Side-chain requirements of a nanobody interface with an antitoxin

The target was the antitoxin component of a toxin-antitoxin system.

Target sequence: MYKKNRNIIQFAYDIEECINEVIEEVNGIEYVEFAADKKLIGYVERQLEKIGEAITQIQKLDKNILLQSYNEISYWENIKGMRNRLIHEYWGTSIEMVYEVSLYELEELLEYIKQVRNNVINTN

Starting nanobody, numbered sequentially along its chain: EVQLVESGGRLVRTGGSLRLSCAASGYGFSPGNVGWFRQAPGKEREVVAAIGAVFGGTWYADSVKGRFTISRDNAKNTVYLQMNSLKPEDTAVYYCARRVGPLSDIGNPNAKLYWGQGTQVTVSS

Predicted complex (target, then binder):
């Protein structure tokens, strides 16, 4: 029981770290500059993949803890499945989706993940 | 060029329900983050609800939270606003707009938005 909770807390911190690194790297970068920077795109895509994997691990440990923070399963499934959705879009659309997520949807996720971590801590 | 067309506005009684639609058309581009806005007579246009393009997270103004639900159907390139428990103060022209910016900052007047034509919602006593 305690190891499960520590593992969830660690995955939540890993997600928070990934989010914060992406936000720092893309802050103040216009789309044209982002789309021309293959190293930055690859870095951000890798961080998004790590976030999805960590979400998967949290769900394996506690199937309901994410829903306690944001009670919409499709939201969490969309995060986990983002890589596959990005592959299925047209070439330019995939880069635009990565940029949009990085600037406009990660801050909300950060708050939900902080709530997950706090909920686990408070139930110890 | 993306065109946004609102529909569904009409006269309803207080306590009634209504669903607005925001259809995107043009060269097949996804509408991105979409917000619903409203403008009552003599008031500034205000953001009512917004939905994220990828994760699908939602945001609501406090005045409509619990009564309105925003959703999207990407197969139809359409965003919906389900409006329940309508009040006279919900009377306004409702607009949808696509925005490139944080969901919490969707009402920023300096952002470039692709606006629809608007649809009138009137809630009578």

All structures and outcomes described here were predicted by computation, and none was measured.

1. The first trial combined Phe55Asn, Gly57Tyr and Gly101Val in the binder and came out far behind the starting design in the prediction. Phe55, in CDR2, had rested against target Tyr75, Ile79, Met82, Val101, Glu105 and Leu106, whereas both glycines only grazed the target. The variant could not be placed reliably. A small polar amide probably suited this largely hydrophobic patch poorly, although the other swaps may have contributed. The starting design remained the current lead.

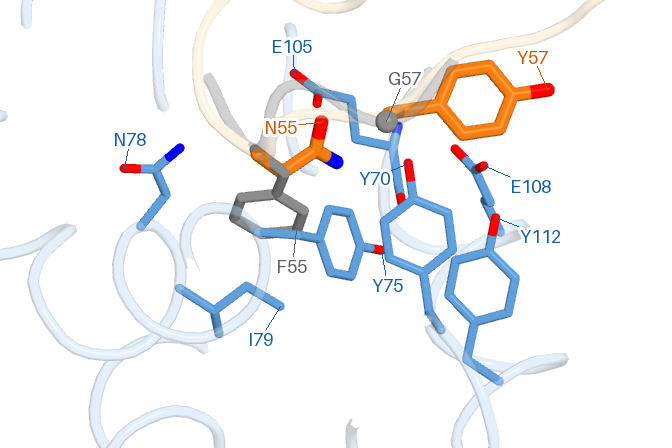
Phe55Asn and Gly57Tyr are laid onto the earlier pose near target Tyr75, Ile79 and Glu105, with old side chains gray, new ones orange and target residues blue. Here and below, any dashes link polar atoms that lie close in one sampled model; only those that persist from model to model count as bonds in the text.

2. Val34Met, Gly52Ala, Ala53Gly and Asp105Glu together came out behind the current lead. In CDR2, Ala52 settled against target Glu105 and Gly53 kept its backbone hydrogen bond to that residue, but Gly56 lost its own. Binder positions 34 and 105 made no lasting contact before or after. Glycine at position 53 may have loosened the loop, though the contacts did not single out a cause.

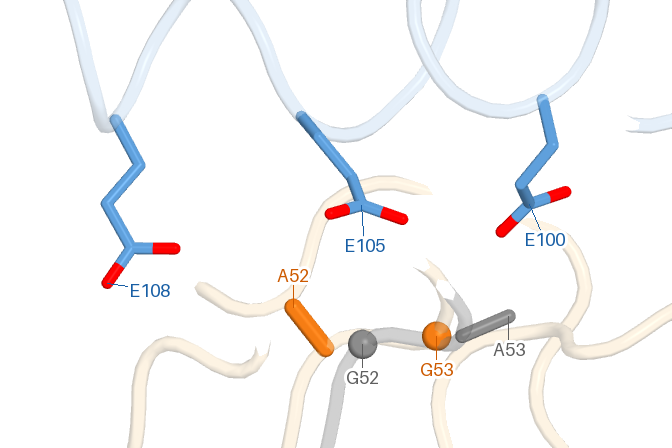
Ala53Gly and Gly52Ala are shown with target Glu100, Glu105 and Glu108.

3. With Gly52Ile, Val54Ile and Gly57Asn, all in CDR2, the design fell far behind in the prediction. Val54 had fitted against target Met82, Met97 and Val101, with backbone hydrogen bonds to Arg85 and Glu105, and Gly52 had lain just beside the same glutamate. No dependable binding arrangement emerged, possibly because the larger side chains crowded a closely fitted loop.

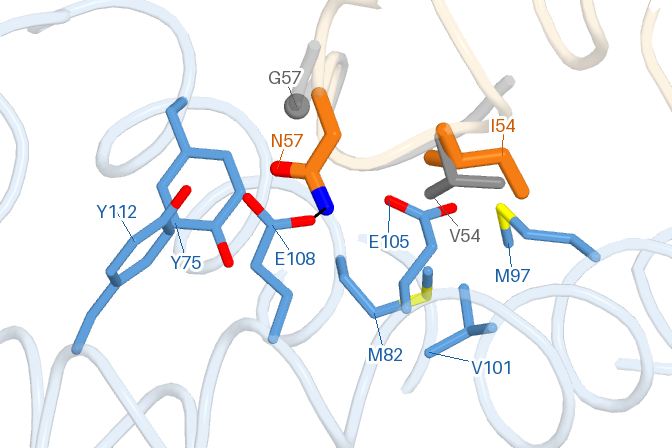
Val54Ile and Gly57Asn are shown with target Tyr75, Met82, Met97 and Val101.

4. The prediction put Gly56Met, Thr58Glu, Gly101Met and Pro102Trp behind the current lead. Gly56 had formed a backbone hydrogen bond to target Glu105, and Thr58 had brushed target Tyr70 and Glu108, while the two CDR3 residues made little or no contact. The variant's placement was uncertain. Bulk at position 56, or a new negative charge near target Glu108, might have been responsible.

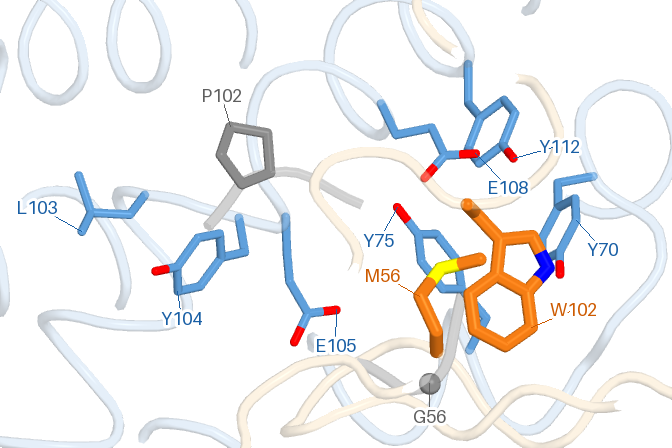
Gly56Met and Pro102Trp appear beside target Tyr70, Tyr75, Tyr104 and Glu105.

5. A variant carrying Phe29Asn, Val54Asp and Phe55Tyr came out far behind. Phe29, in CDR1, had no stable contact at this stage, but Val54 and Phe55 had covered the hydrophobic surface around target Met82 and Val101. Burying a carboxylate or hydroxyl without a partner is costly, which could explain why no convincing complex was modelled.

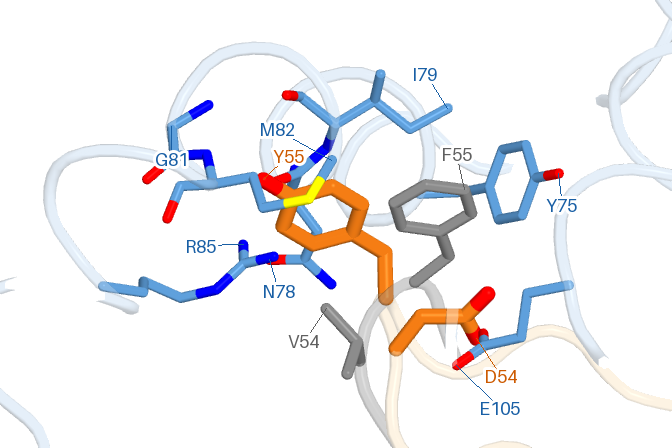
Phe55Tyr and Val54Asp are laid onto the earlier pose beside target Tyr75, Ile79, Met82 and Arg85.

6. Asn33Trp, Gly57Arg and Leu103Val finished about level with the current lead and were not kept. Where glycine had hardly reached the target, Arg57 lay against Tyr70 and Tyr75, formed a salt bridge with Glu108 and hydrogen-bonded to Tyr112. Binder Trp33 and Val103 held no steady contacts. The binder shifted, gaining a backbone hydrogen bond from Gly32 to target Glu100 and packing between Val54 and target Glu105, while the Gly56 bond disappeared. The added contacts thus brought no net predicted benefit.

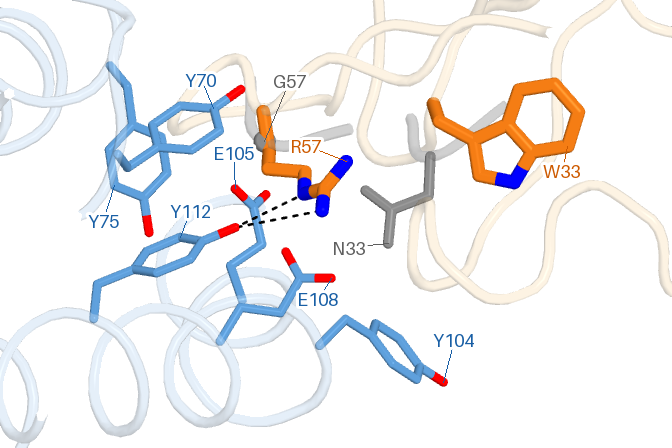
Gly57Arg and Asn33Trp are shown with target Tyr70, Tyr75, Glu108 and Tyr112.

7. Gly32Lys, Phe55Arg and Arg98His left the design far behind in the prediction. Gly32 had only skimmed target Glu100, but Arg98, in CDR3, had formed salt bridges with target Glu96 and Glu100. The variant had no trustworthy pose. Plausible causes were the charge introduced at the hydrophobic site of Phe55 and the exchange of Arg98 for a shorter, mostly neutral histidine.

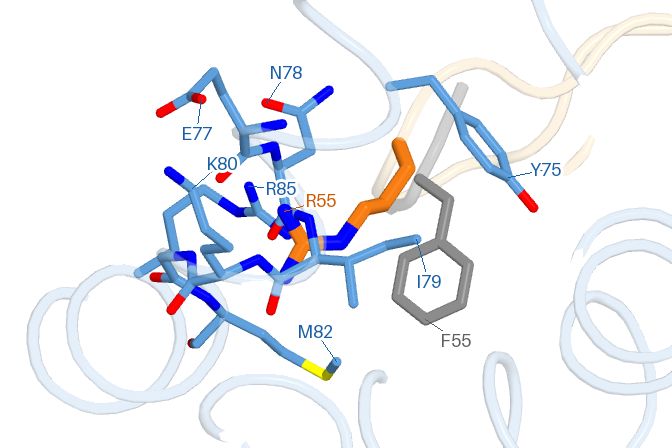
Phe55Arg is laid onto the earlier pose among target Tyr75, Asn78, Ile79 and Met82.

8. The combination of Asn33Phe, Val100Trp and Leu103Tyr came out roughly even with the current lead, which was retained. Phe33 packed against target Tyr104, which Asn33 had merely brushed, while Trp100 gave up most of valine's contact with that ring. Tyr103 newly reached target Glu107, Glu108 and Glu111, and the Gly56 backbone bond was lost. These gains and losses may have cancelled.

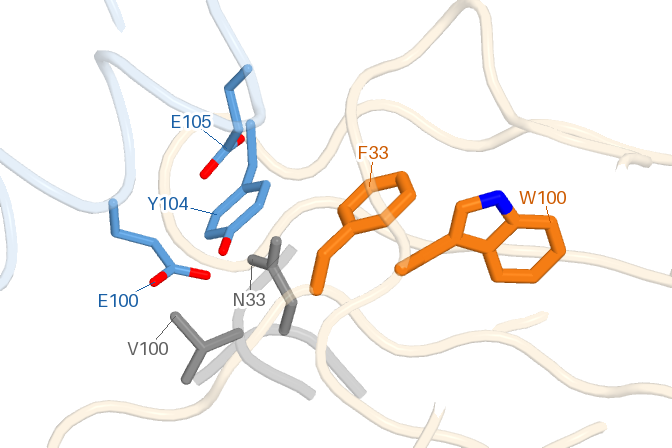
Asn33Phe and Val100Trp appear with target Glu100, Tyr104 and Glu105.

9. Gly56Asn, Val100Ala and Gly101Leu came out neither ahead nor behind and were set aside. Asn56 lost the backbone hydrogen bond to target Glu105 and made only glancing contacts, including one with Asn78. Ala100 exchanged packing against target Tyr104 for a backbone hydrogen bond to it, and Leu101 stayed as marginal as glycine had been. Neither the Gly56 bond nor the Val100 side chain therefore seemed essential.

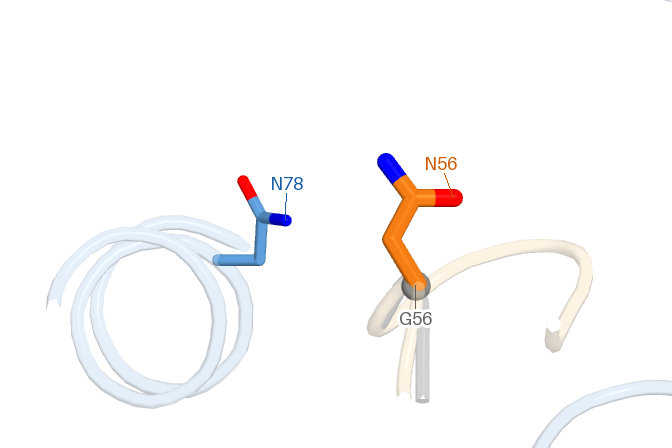
Gly56Asn is shown beside target Asn78.

10. With Gly28Thr, Gly52Ala and Arg99Phe, the design came out ahead in the prediction and became the current lead. Ala52 packed against target Glu105, which glycine had scarcely reached, and Val54 also gained packing there as Gly56 lost its bond. Thr28 lightly touched target Glu96, and binder position 99 remained without steady contact. The alanine methyl plausibly filled a small gap, but the same swap had been part of the setback in trial 2, so the accompanying changes evidently mattered.

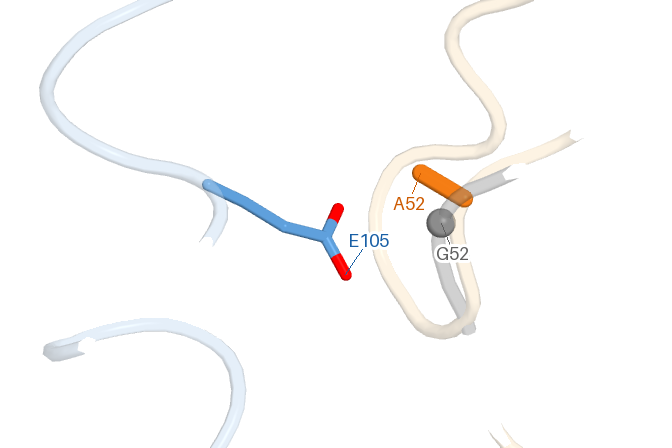
Gly52Ala is shown beside target Glu105.

11. Thr58Ile, Val100Glu, Pro102Arg and Ala111Val moved the design ahead, and all were carried forward. In the preceding lead, Pro102 had come to rest on target Tyr104; Arg102 kept that contact and added packing and a salt bridge with target Glu107. Ile58 retained the backbone hydrogen bond to target Tyr70 but lost threonine's additional bond. Binder Glu100 only grazed Tyr104, where valine had packed, and Val111 made no lasting contact. Charge pairing by Arg102 was the likeliest benefit, although it was not tested alone.

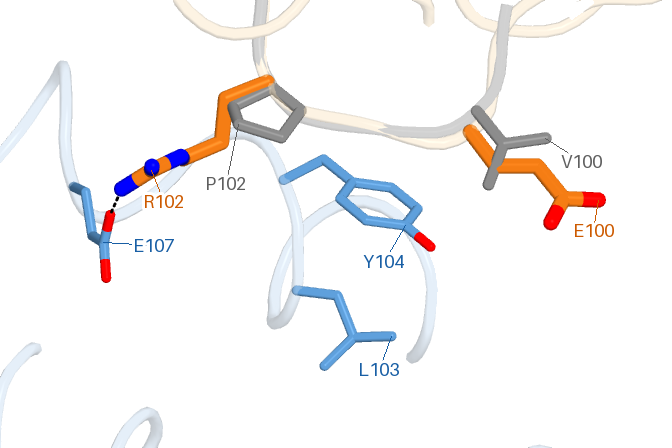
Pro102Arg and Val100Glu appear with target Leu103, Tyr104 and Glu107.

12. The reversions Ala52Gly, Ile58Thr and Arg102Pro came out behind the current lead. Gly52 lost the packing against target Glu105, and Pro102 kept target Tyr104 but no longer engaged Glu107. Thr58 recovered its extra hydrogen bond to target Tyr70, and Arg98 regained a salt bridge with target Glu100, without making up the difference. This supported a role for Ala52, Arg102 or both.

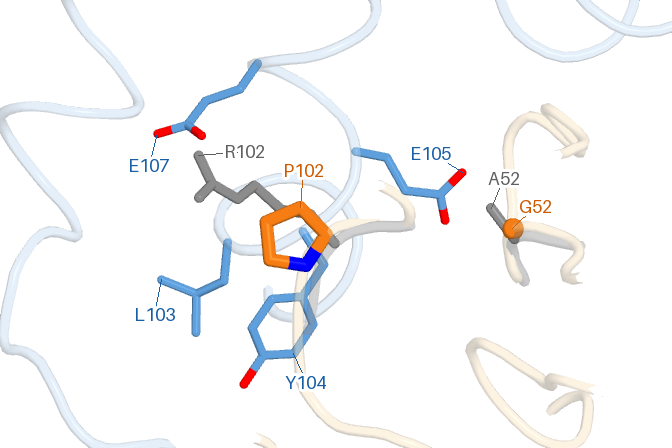
Arg102Pro and Ala52Gly are shown with target Tyr104, Glu105 and Glu107.

13. The prediction placed Val54Met, Phe55Val and Gly101Tyr far behind. Gly101 had been peripheral, near target Tyr104, whereas Val54 and Phe55 had supplied the hydrophobic packing around target Met82 and Val101. Both CDR2 replacements were nonpolar, yet the binder could not be positioned with confidence, suggesting that this patch required a particular shape as well as hydrophobicity.

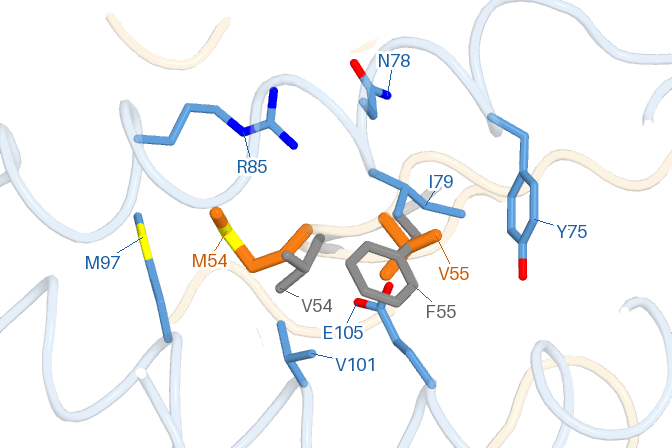
Phe55Val and Val54Met appear among target Tyr75, Ile79, Met97 and Val101.

14. Ala52Gly, Phe55Arg and Ile58Pro together came out far behind the current lead. The swaps removed the methyl that met target Glu105, replaced the central aromatic ring with a charged group, and put proline where the backbone had bonded to target Tyr70. No reliable pose was found. Arginine at position 55 was again a likely cause, and proline, which lacks an amide hydrogen, may also have disturbed the backbone.

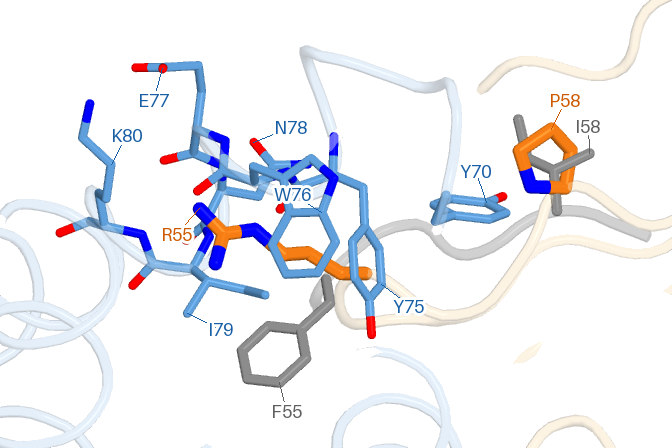
Phe55Arg and Ile58Pro are laid onto the earlier pose near target Tyr70, Tyr75, Asn78 and Ile79.

15. A variant with Pro31Ile, Ile58Leu and Leu113Lys came out ahead in the prediction and took over as the current lead. Leu58 preserved the backbone hydrogen bond to target Tyr70 and added packing against Glu72, while Arg98 recovered its salt bridge with target Glu100. Binder positions 31 and 113 had no persistent contact in either form. Leucine, which branches farther from the backbone, may have fitted this target loop better, although indirect effects of the other swaps remained possible.

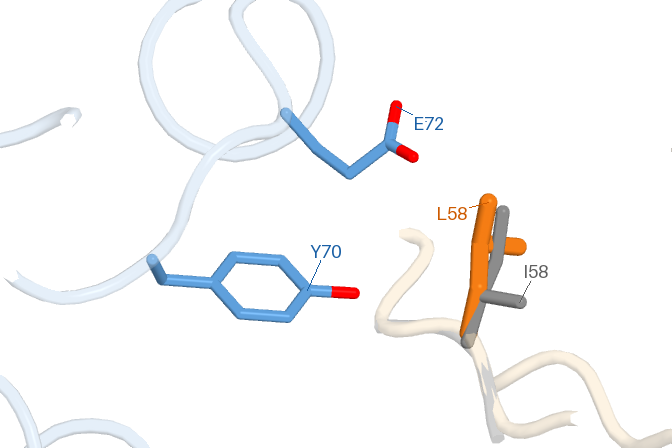
Ile58Leu is shown with target Tyr70 and Glu72.

16. Phe29Val, Gly56Trp, Gly101Glu and Leu103Lys put the design far behind. In the current lead, Phe29 lay against target Thr93 and Glu96 and binder Leu103 against target Glu108, while both glycines made only faint contact. The variant's binding mode was unresolved. Tryptophan may have crowded the turn beside Phe55, but lost packing or added negative charge near an acidic helix could also have contributed.

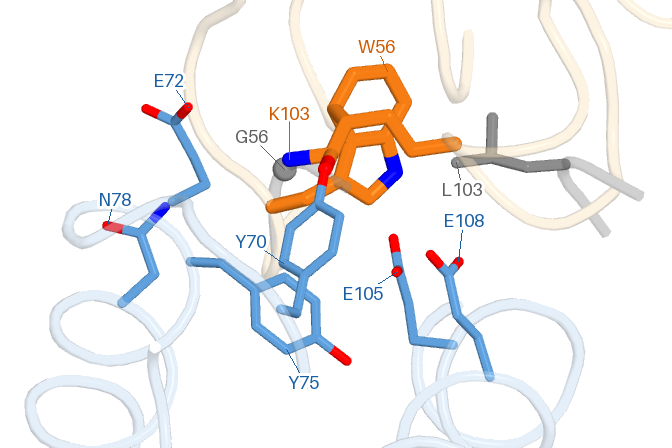
Gly56Trp and Leu103Lys appear with target Tyr75, Asn78, Glu105 and Glu108.

17. With Asn33Val, Ala52Ser and Leu103Trp, the design came out far behind in the prediction. Ser52 replaced alanine's packing on target Glu105 with a hydrogen bond, and Trp103 kept the packing on target Glu108 while adding a hydrogen bond. Val33 remained peripheral. Ala53 gained contact with target Glu100, but Arg98 lost its salt bridge to that residue. The new bonds perhaps failed to offset these losses, though the contacts did not readily explain so large a decline.

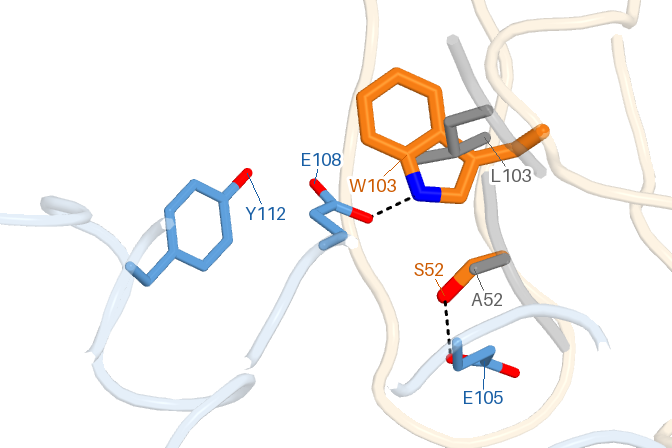
Leu103Trp and Ala52Ser are shown with target Glu105, Glu108 and Tyr112.

The best design overall was that of trial 15, which came out far ahead of the start and had a confidently predicted interface. It carried Gly28Thr, Pro31Ile, Gly52Ala, Thr58Leu, Arg99Phe, Val100Glu, Pro102Arg, Ala111Val and Leu113Lys.

Final sequence: EVQLVESGGRLVRTGGSLRLSCAASGYTFSIGNVGWFRQAPGKEREVVAAIAAVFGGLWYADSVKGRFTISRDNAKNTVYLQMNSLKPEDTAVYYCARFEGRLSDIGNPNVKKYWGQGTQVTVSS

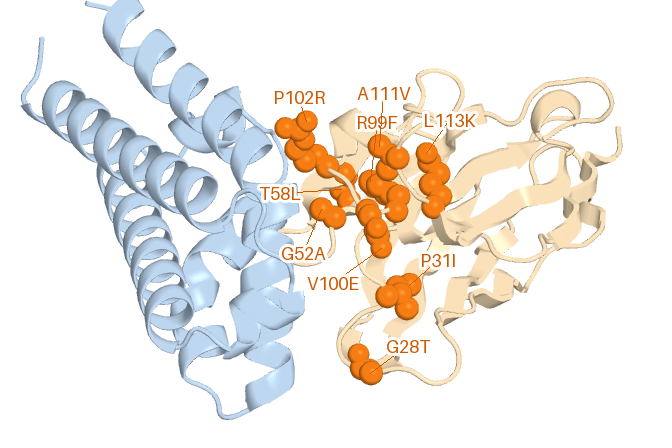
The final complex is shown with the target pale blue, the binder pale orange and the side chains that differ from the start as orange spheres.

Taken together, the predictions favored a binder anchored through CDR2. Val54 and Phe55 supplied a compact branched side chain and a nonpolar aromatic ring for the helical surface formed by target Tyr75, Ile79, Met82, Met97, Val101 and Leu106, while binder residues 53 to 55 made backbone hydrogen bonds to target Glu105. Around this core, the favored design placed a small alanine at 52, leucine at 58 against the target's Tyr70 and Glu72 loop, and arginines at 98 and 102 opposite target Glu100 and Glu107. Binder Phe29 and Leu103 added packing at the margins. Because swaps were always made in groups, these individual preferences remained inferences.

The predictions disfavored every variant that replaced Val54 or Phe55, even conservatively. Combinations containing isoleucine or serine at 52, methionine or tryptophan at 56, glutamate or proline at 58, or histidine at 98 also fell behind. Extra peripheral contacts did not by themselves ensure progress: the designs that came out ahead preserved the hydrophobic pair and added close packing or complementary charge around it.